The binder, a nanobody, covered a patch of a PadR family transcriptional regulator from Rhodococcus sp. 1163 made up of two strands, an adjoining helix and nearby loops. All structures and binding effects described here were predicted by computation, and none was measured.

Target sequence: MAKQGRDVRGLARFGEPGVLVLLSLSGGAKHGYAITADVLEQTGLQLGPGTLYGALTKMVDLGLISPLPSDDRRRPYEITMSGREALTAQIATWSRIVDTGRTRLAPA

Starting nanobody: QVQLQESGGGLVQAGGSLRLSCAASGNISIIHEMGWYRQAPGKEREFVAGINRYRTNYADSVKGRFTISRDNAKNTVYLQMNSLKPEDTAVYYCAAMNKYTGALYWGQGTQVTVSS

Residues are numbered sequentially along each chain, without an antibody numbering scheme. At the start, the binder's CDR1 lay against target residues Leu68, Glu78, Thr80 and Met81, while CDR2 reached the region around Gly63 and Ser66. CDR3 covered the target's Ile79 to Met81 and Arg84, and framework aromatics met its Met81 and Glu85. Every mutation was made in the binder, and each mutant was built from and compared with the best design so far, the incumbent.

## Mutant 1

Serine was put in place of Gly102, a CDR3 residue whose backbone hydrogen-bonded to target Arg84. The modelled interface improved, and this mutant became the incumbent. Ser102 kept that bond, added another to the backbone of target Leu25 and rested against its neighbour Ser26. A small hydroxyl side chain probably suited the exposed backbone at this helix end.

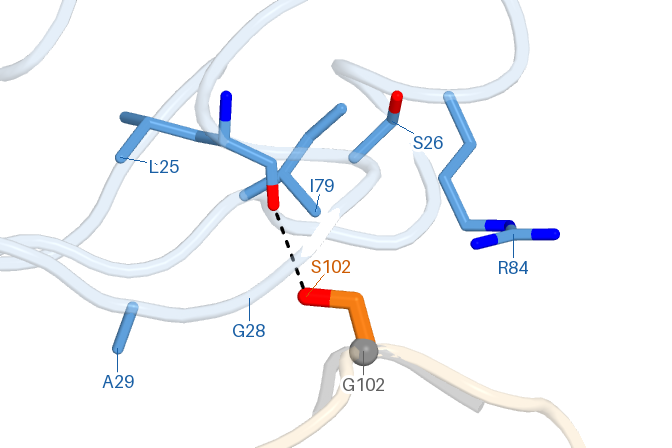
Serine in place of Gly102 near target Leu25, Ser26 and Arg84, with the old side chain gray, the new one orange and target residues blue. Each close-up shows one of several predicted models, with close polar atoms joined by dashes; only those that persist from model to model count as bonds in the text.

## Mutant 2

Tyrosine went in place of Glu33 in CDR1. The glutamate had lain against target Thr80 and Met81 and hydrogen-bonded to the latter's backbone. The modelled interface deteriorated sharply. No reliable binding arrangement emerged, perhaps because the ring could not reproduce the carboxylate's bond to the backbone.

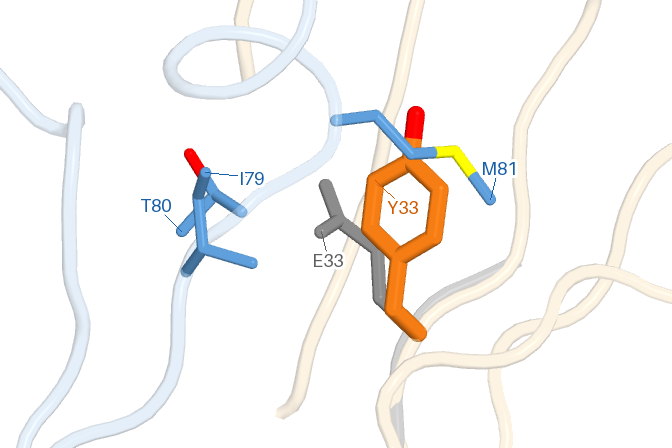
Tyrosine in place of Glu33, overlaid on the earlier design's pose beside target Ile79, Thr80 and Met81.

## Mutant 3

This mutant had leucine in place of Gly50, a CDR2 residue that only grazed target Met81. The modelled interface deteriorated. Leu50 contacted the target's Met81 and Ser82, and binder Asn57 gained a hydrogen bond to Ser82, but binder Phe47 lost touch with that serine. The added bulk may have displaced existing packing.

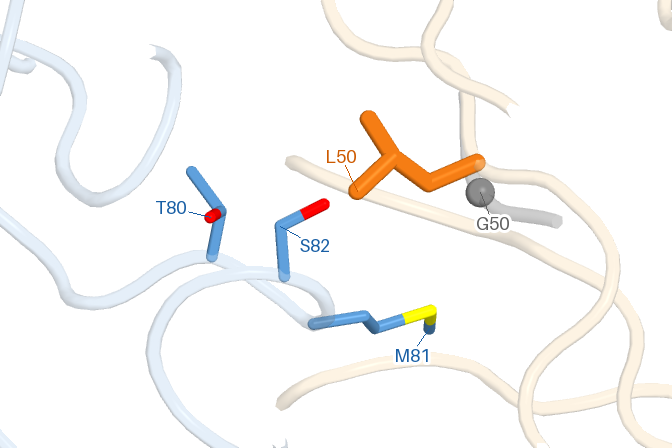
Leucine in place of Gly50, with target Thr80, Met81 and Ser82.

## Mutant 4

Lysine was introduced in place of Gly35 in CDR1, which had scarcely reached target Met81. A large deterioration of the modelled interface followed. The complex could not be placed with confidence; a long, charged side chain plausibly had no room beside the nonpolar methionine.

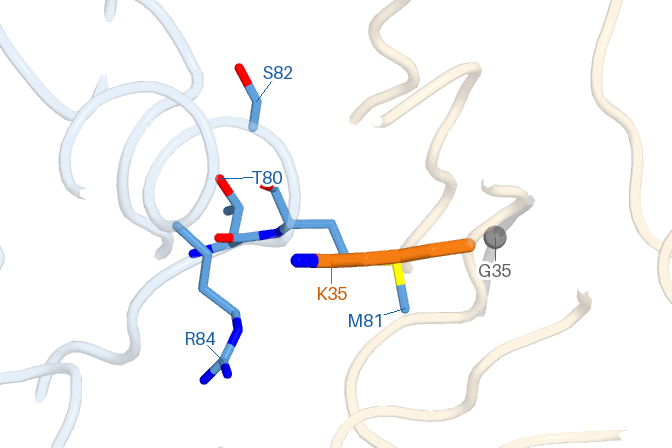
Lysine in place of Gly35, superimposed on the earlier design's pose near target Met81 and Arg84.

## Mutant 5

Leucine in place of Glu33 altered the residue that met target Thr80 and bonded to the Met81 backbone. The modelled interface deteriorated greatly, leaving no dependable pose. Leucine is close to glutamate in size but its side chain cannot hydrogen-bond, so lost polar chemistry explained both mutations here better than bulk alone.

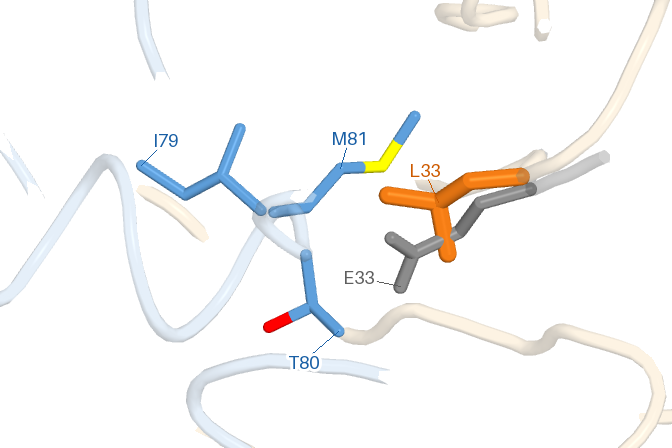
Leucine in place of Glu33, laid onto the earlier design's pose with target Thr80 and Met81.

## Mutant 6

In CDR3, tryptophan was put in place of Leu104, which had nestled against target Met81 and Arg84. The modelled interface deteriorated severely. The binder's position became uncertain, possibly because the broad indole did not fit where the branched leucine had.

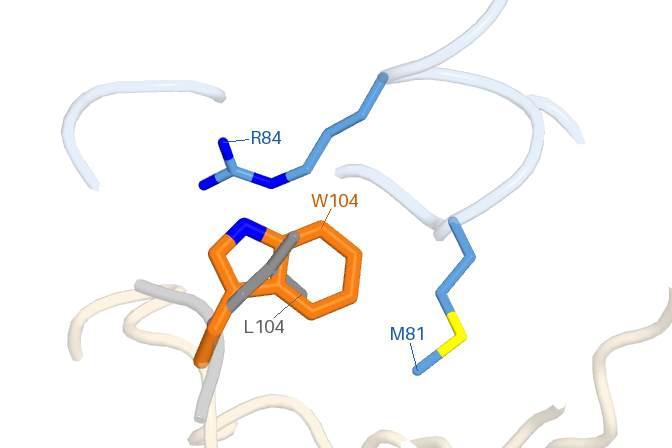
Tryptophan in place of Leu104, with target Met81 and Arg84.

## Mutant 7

This mutant combined tyrosine in place of Arg55 in CDR2 with valine in place of Met97 in CDR3. Arg55 had hydrogen-bonded to the target backbone at Val60 and Asp61 and touched Gly63; Met97 had spanned target Ile79, Thr80, Met81 and Arg84. The modelled interface deteriorated. Tyr55 kept the Val60 bond and leaned on the target's Val60 and Ser66, and binder Lys99 picked up target Leu68, but Val97 reached only Met81. The shorter side chain at 97 was a plausible cause, although neither mutation was tested alone.

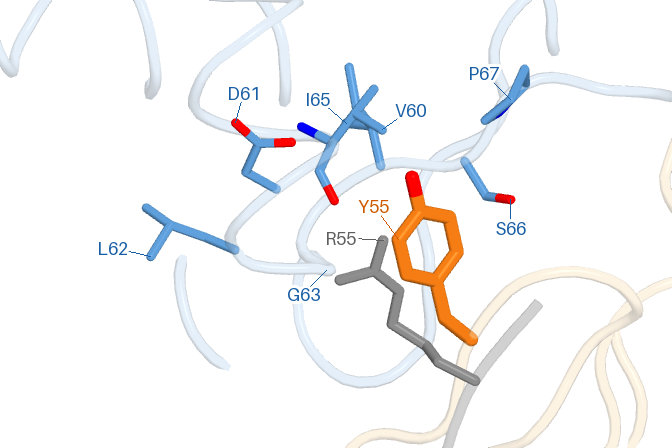
Tyrosine in place of Arg55, with target Val60, Asp61, Gly63 and Ser66.

## Mutant 8

Glutamine went in place of Arg55, whose partners were the target's Gly63 and the backbone of Val60 and Asp61. The modelled interface improved, making this the new incumbent. Gln55 hydrogen-bonded instead to target Ser66 and the Ile65 backbone. A shorter amide, able both to donate and to accept hydrogen bonds, appeared to match this strand well.

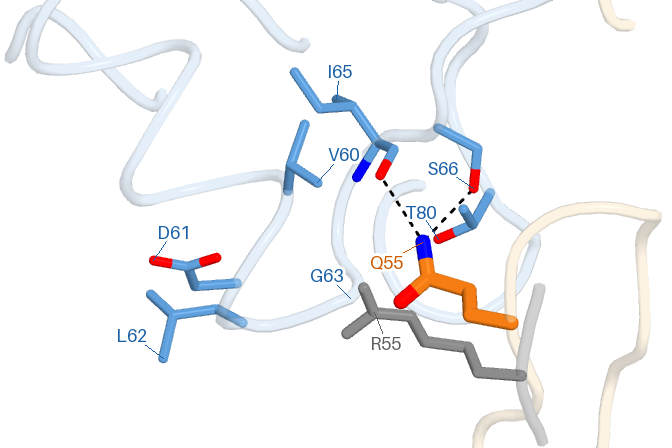
Glutamine in place of Arg55, with target Val60, Asp61, Ile65 and Ser66.

## Mutant 9

Tryptophan was placed both in place of Tyr54 in CDR2 and in place of Ala95 in CDR3. Tyr54 had rested on target Pro67, and Ala95 had just brushed target Met81. The modelled interface deteriorated heavily. No trustworthy pose was found, and crowding at either position could have been responsible.

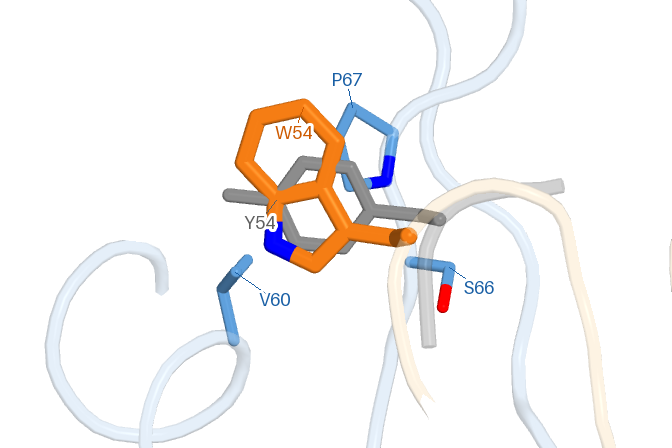
Tryptophan in place of Tyr54, with target Val60, Ser66 and Pro67.

## Mutant 10

Tyrosine in place of Asn57 in CDR2 was paired with alanine in place of Leu104. Asn57 had bonded to the backbone of target Gly63 and touched both Gly63 and Ser82, while Leu104 had contacted target Arg84. The pair brought a steep deterioration in the modelled interface, with no well-defined pose. Excess bulk at 57, lost packing at 104, or both might have explained it.

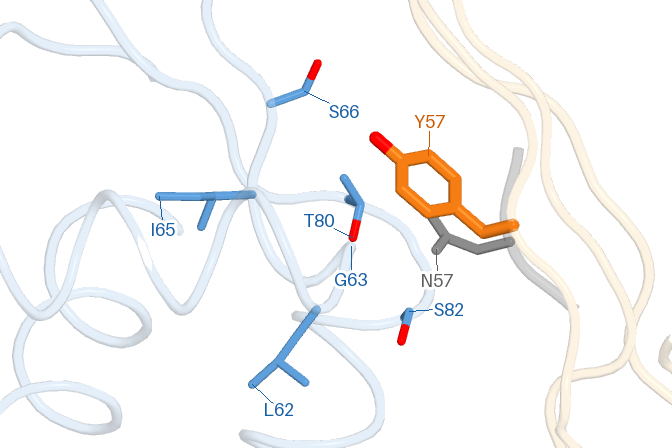
Tyrosine in place of Asn57, with target Gly63, Ser66 and Ser82.

## Mutant 11

Tryptophan was tried in place of Asn52, a CDR2 residue hydrogen-bonded to target Ser66. The modelled interface deteriorated markedly. The prediction did not settle on a convincing complex, suggesting that the indole was too large to sit against the target's strands.

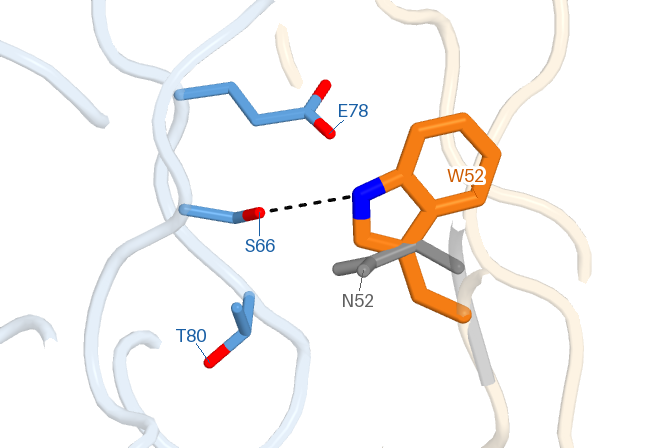
Tryptophan in place of Asn52, with target Ser66, Glu78 and Thr80.

## Mutant 12

Glutamine was put in place of Leu104, which lay against target Arg84. Deterioration of the modelled interface was large. Gln104 still touched Arg84, so the contacts did not explain the result. A polar amide may have been a poor substitute for leucine's compact, nonpolar surface.

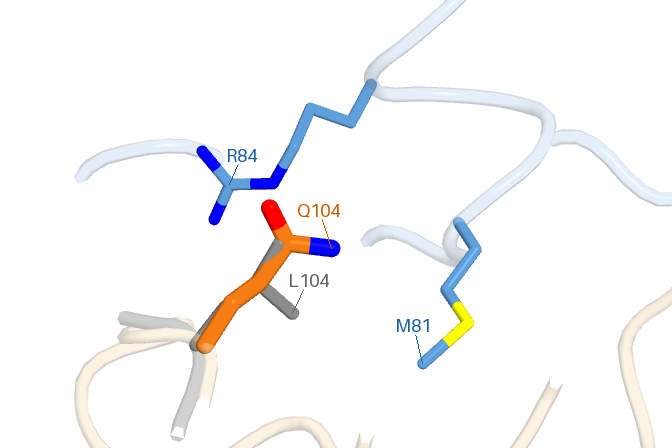
Glutamine in place of Leu104, with target Met81 and Arg84.

## Mutant 13

This mutant carried methionine in place of Glu33 and tyrosine in place of Ser102. Glu33 had held target Thr80 and Met81 while sitting near the like charge of target Glu78. Ser102 had bonded to target Leu25 and Arg84 and touched Ser26. The modelled interface deteriorated drastically and yielded no credible pose. Any relief of charge repulsion was apparently outweighed. Losing the bond from Glu33 to the Met81 backbone fitted the earlier results, though Tyr102 may also have contributed.

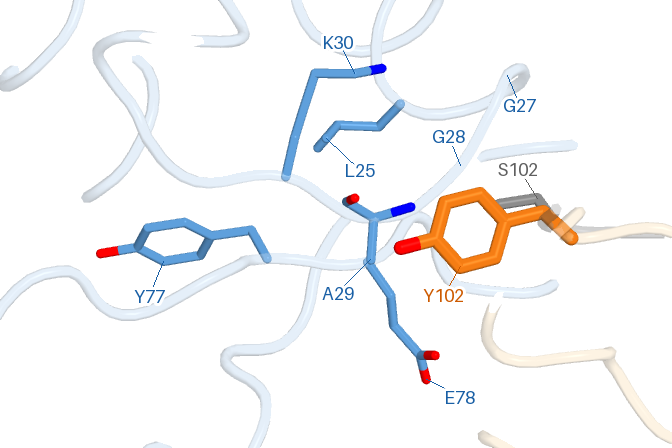
Tyrosine in place of Ser102, overlaid on the earlier design's pose near target Leu25, Gly28 and Ala29.

## Mutant 14

Aspartate went in place of Asn57, which contacted target Ser82 and bonded to the Gly63 backbone. The modelled interface was essentially unchanged, and the incumbent stayed. Asp57 hydrogen-bonded to target Ser82, while binder Gln55 switched its backbone partner from target Ile65 to Gly63. The two similarly sized polar residues seemed to support equivalent networks.

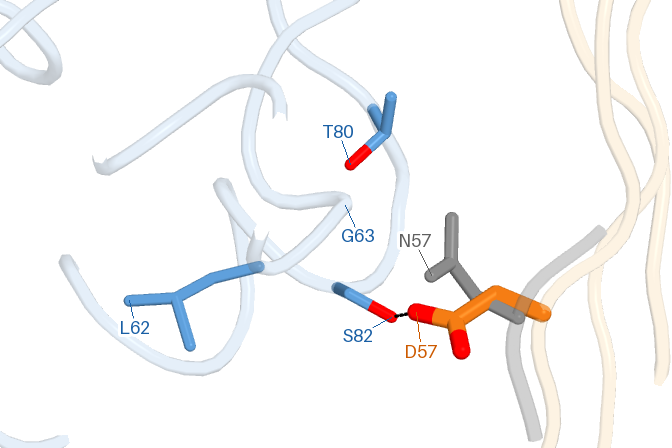
Aspartate in place of Asn57, with target Gly63, Thr80 and Ser82.

## Mutant 15

Tyrosine was introduced in place of Leu104, the neighbour of target Arg84. The modelled interface deteriorated by a wide margin. Tyr104 touched the target's Met81 and Arg84, but binder Met97 lost Arg84, and binder Asn52 and Gln55 both lost their bonds to target Ser66. The ring may have shifted the whole binder; with the tryptophan and glutamine results, this implied a need for leucine's shape as well as its nonpolar character.

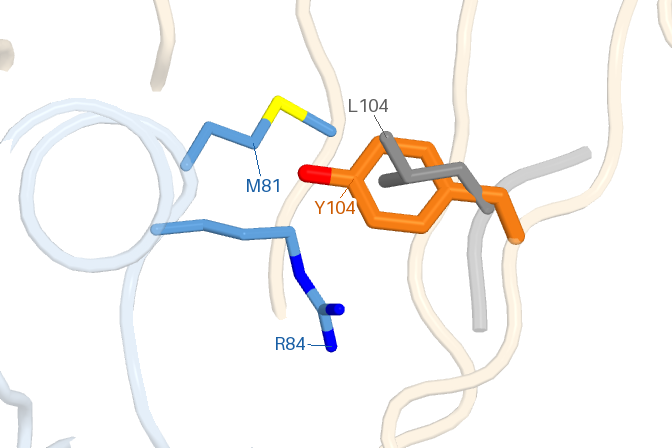
Tyrosine in place of Leu104, with target Met81 and Arg84.

## Mutant 16

Arginine in place of Met34 in CDR1 accompanied threonine in place of Ser102. Met34 had hardly touched target Met81, whereas Ser102 had engaged target Leu25, Ser26 and Arg84. The modelled interface held about level, so neither mutation was kept. Arg34 remained marginal. Thr102 bonded to the backbone of target Ser26, contacted Ser26 and Ile79, and preserved the Arg84 bond, consistent with either small hydroxyl residue serving here.

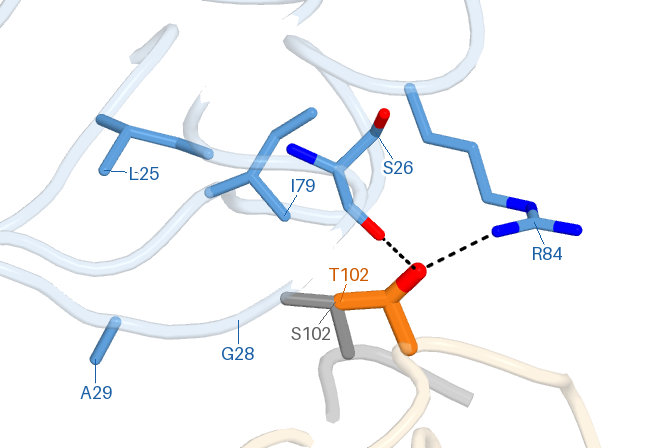
Threonine in place of Ser102, with target Leu25, Ser26, Ile79 and Arg84.

## Mutant 17

Valine was put in place of Gly35, at the fringe of target Met81, and glutamine in place of Asn57, which met target Gly63 and Ser82. The modelled interface deteriorated sharply, and the pose was unresolved. As with lysine earlier, a side chain at 35 may have lacked room, but the longer amide at 57 could not be excluded.

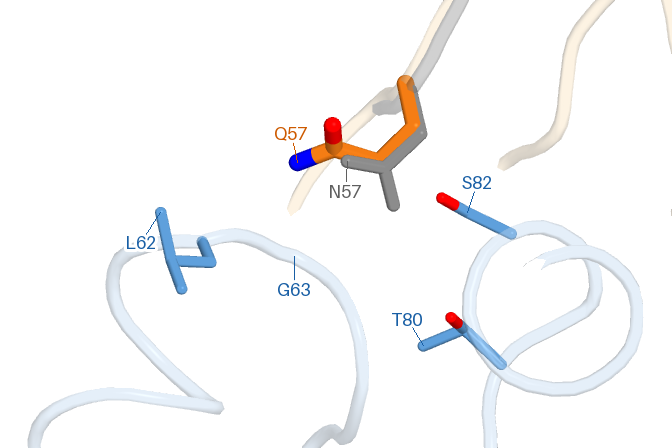
Glutamine in place of Asn57, superimposed on the earlier design's pose with target Gly63 and Ser82.

## Mutant 18

This mutant had asparagine in place of His32 in CDR1 and isoleucine in place of Asn52. His32 had touched target Leu68 and Glu78, hydrogen-bonding to the latter, and Asn52 had bonded to target Ser66. The modelled interface improved, and both mutations entered the incumbent.

Asn32 retained the Glu78 bond, and Ile52 settled against target Ser66 and Glu78. Binder Arg53 gained hydrogen bonds to target Ser66 and the Pro67 backbone, plus contact with Leu68, while binder Gln55 lost its bond to target Ile65. Recruitment of Arg53 may have driven the gain, which could not be assigned to either mutation alone.

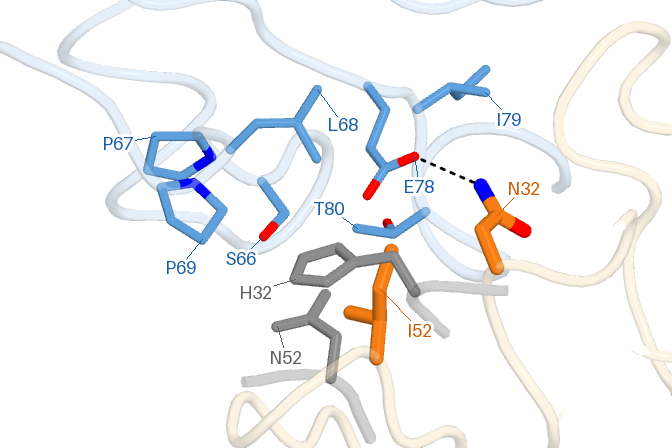
Asparagine in place of His32 and isoleucine in place of Asn52, with target Ser66, Pro67, Leu68 and Glu78.

## Mutant 19

Lysine in place of Arg53 in CDR2 was combined with leucine in place of Ser102. Arg53 had formed a salt bridge with target Glu78, bonded to Ser66 and the Pro67 backbone, and touched Leu68 and Pro69. Ser102 had bonded to target Arg84 and the Ser26 backbone. The modelled interface deteriorated greatly.

Lys53 merely skimmed target Pro69. Leu102 kept the Arg84 bond and touched target Ser26 and Ile79, but no longer bonded to Ser26. Binder Ile52 gained target Thr80, while binder Met97 lost Ile79. Lysine probably could not replace the branched bonding of arginine's guanidinium, although the two mutations were not separated.

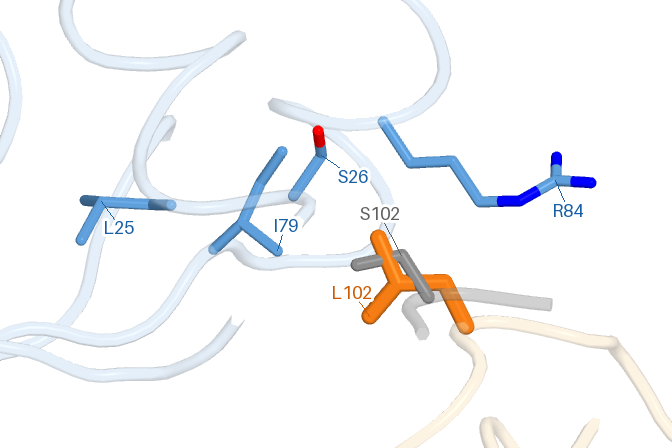
Leucine in place of Ser102, with target Leu25, Ser26, Ile79 and Arg84.

## The final design and the target's preferences

Mutant 18 was the best design overall, with a confidently modelled interface greatly improved over the start. It carried Asn32, Ile52, Gln55 and Ser102.

Final nanobody: QVQLQESGGGLVQAGGSLRLSCAASGNISIINEMGWYRQAPGKEREFVAGIIRYQTNYADSVKGRFTISRDNAKNTVYLQMNSLKPEDTAVYYCAAMNKYTSALYWGQGTQVTVSS

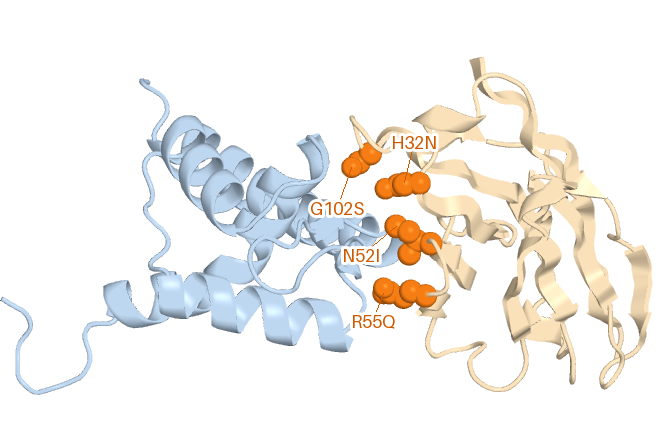
The final complex, with the target pale blue, the binder pale orange and side chains that differ from the start as orange spheres.

Around target Met81 and Arg84, the predictions favored retaining the binder's existing fit: glutamate at 33 to bond to the Met81 backbone, leucine at 104 and, less certainly, the long methionine at 97. Framework Phe47 lay against target Met81 and Glu85, and framework Tyr37 bonded to Glu85.

Along the target's Gly63 to Pro69 stretch and Glu78, they favored a largely polar network, with glutamine at 55, arginine at 53 and asparagine or aspartate at 57, supported by Asn32 and the nonpolar Ile52 as a pair. Near target Leu25 and Ser26, they favored a small hydroxyl side chain at 102.

The predictions argued against nonpolar or aromatic replacements for binder Glu33, filling the space at Gly35 or Gly50, and putting glutamine or a ring at 104. Every mutant that introduced an aromatic residue deteriorated, though several carried a second mutation. The modelled target preferred modest side chains and well-placed hydrogen bonds to added bulk.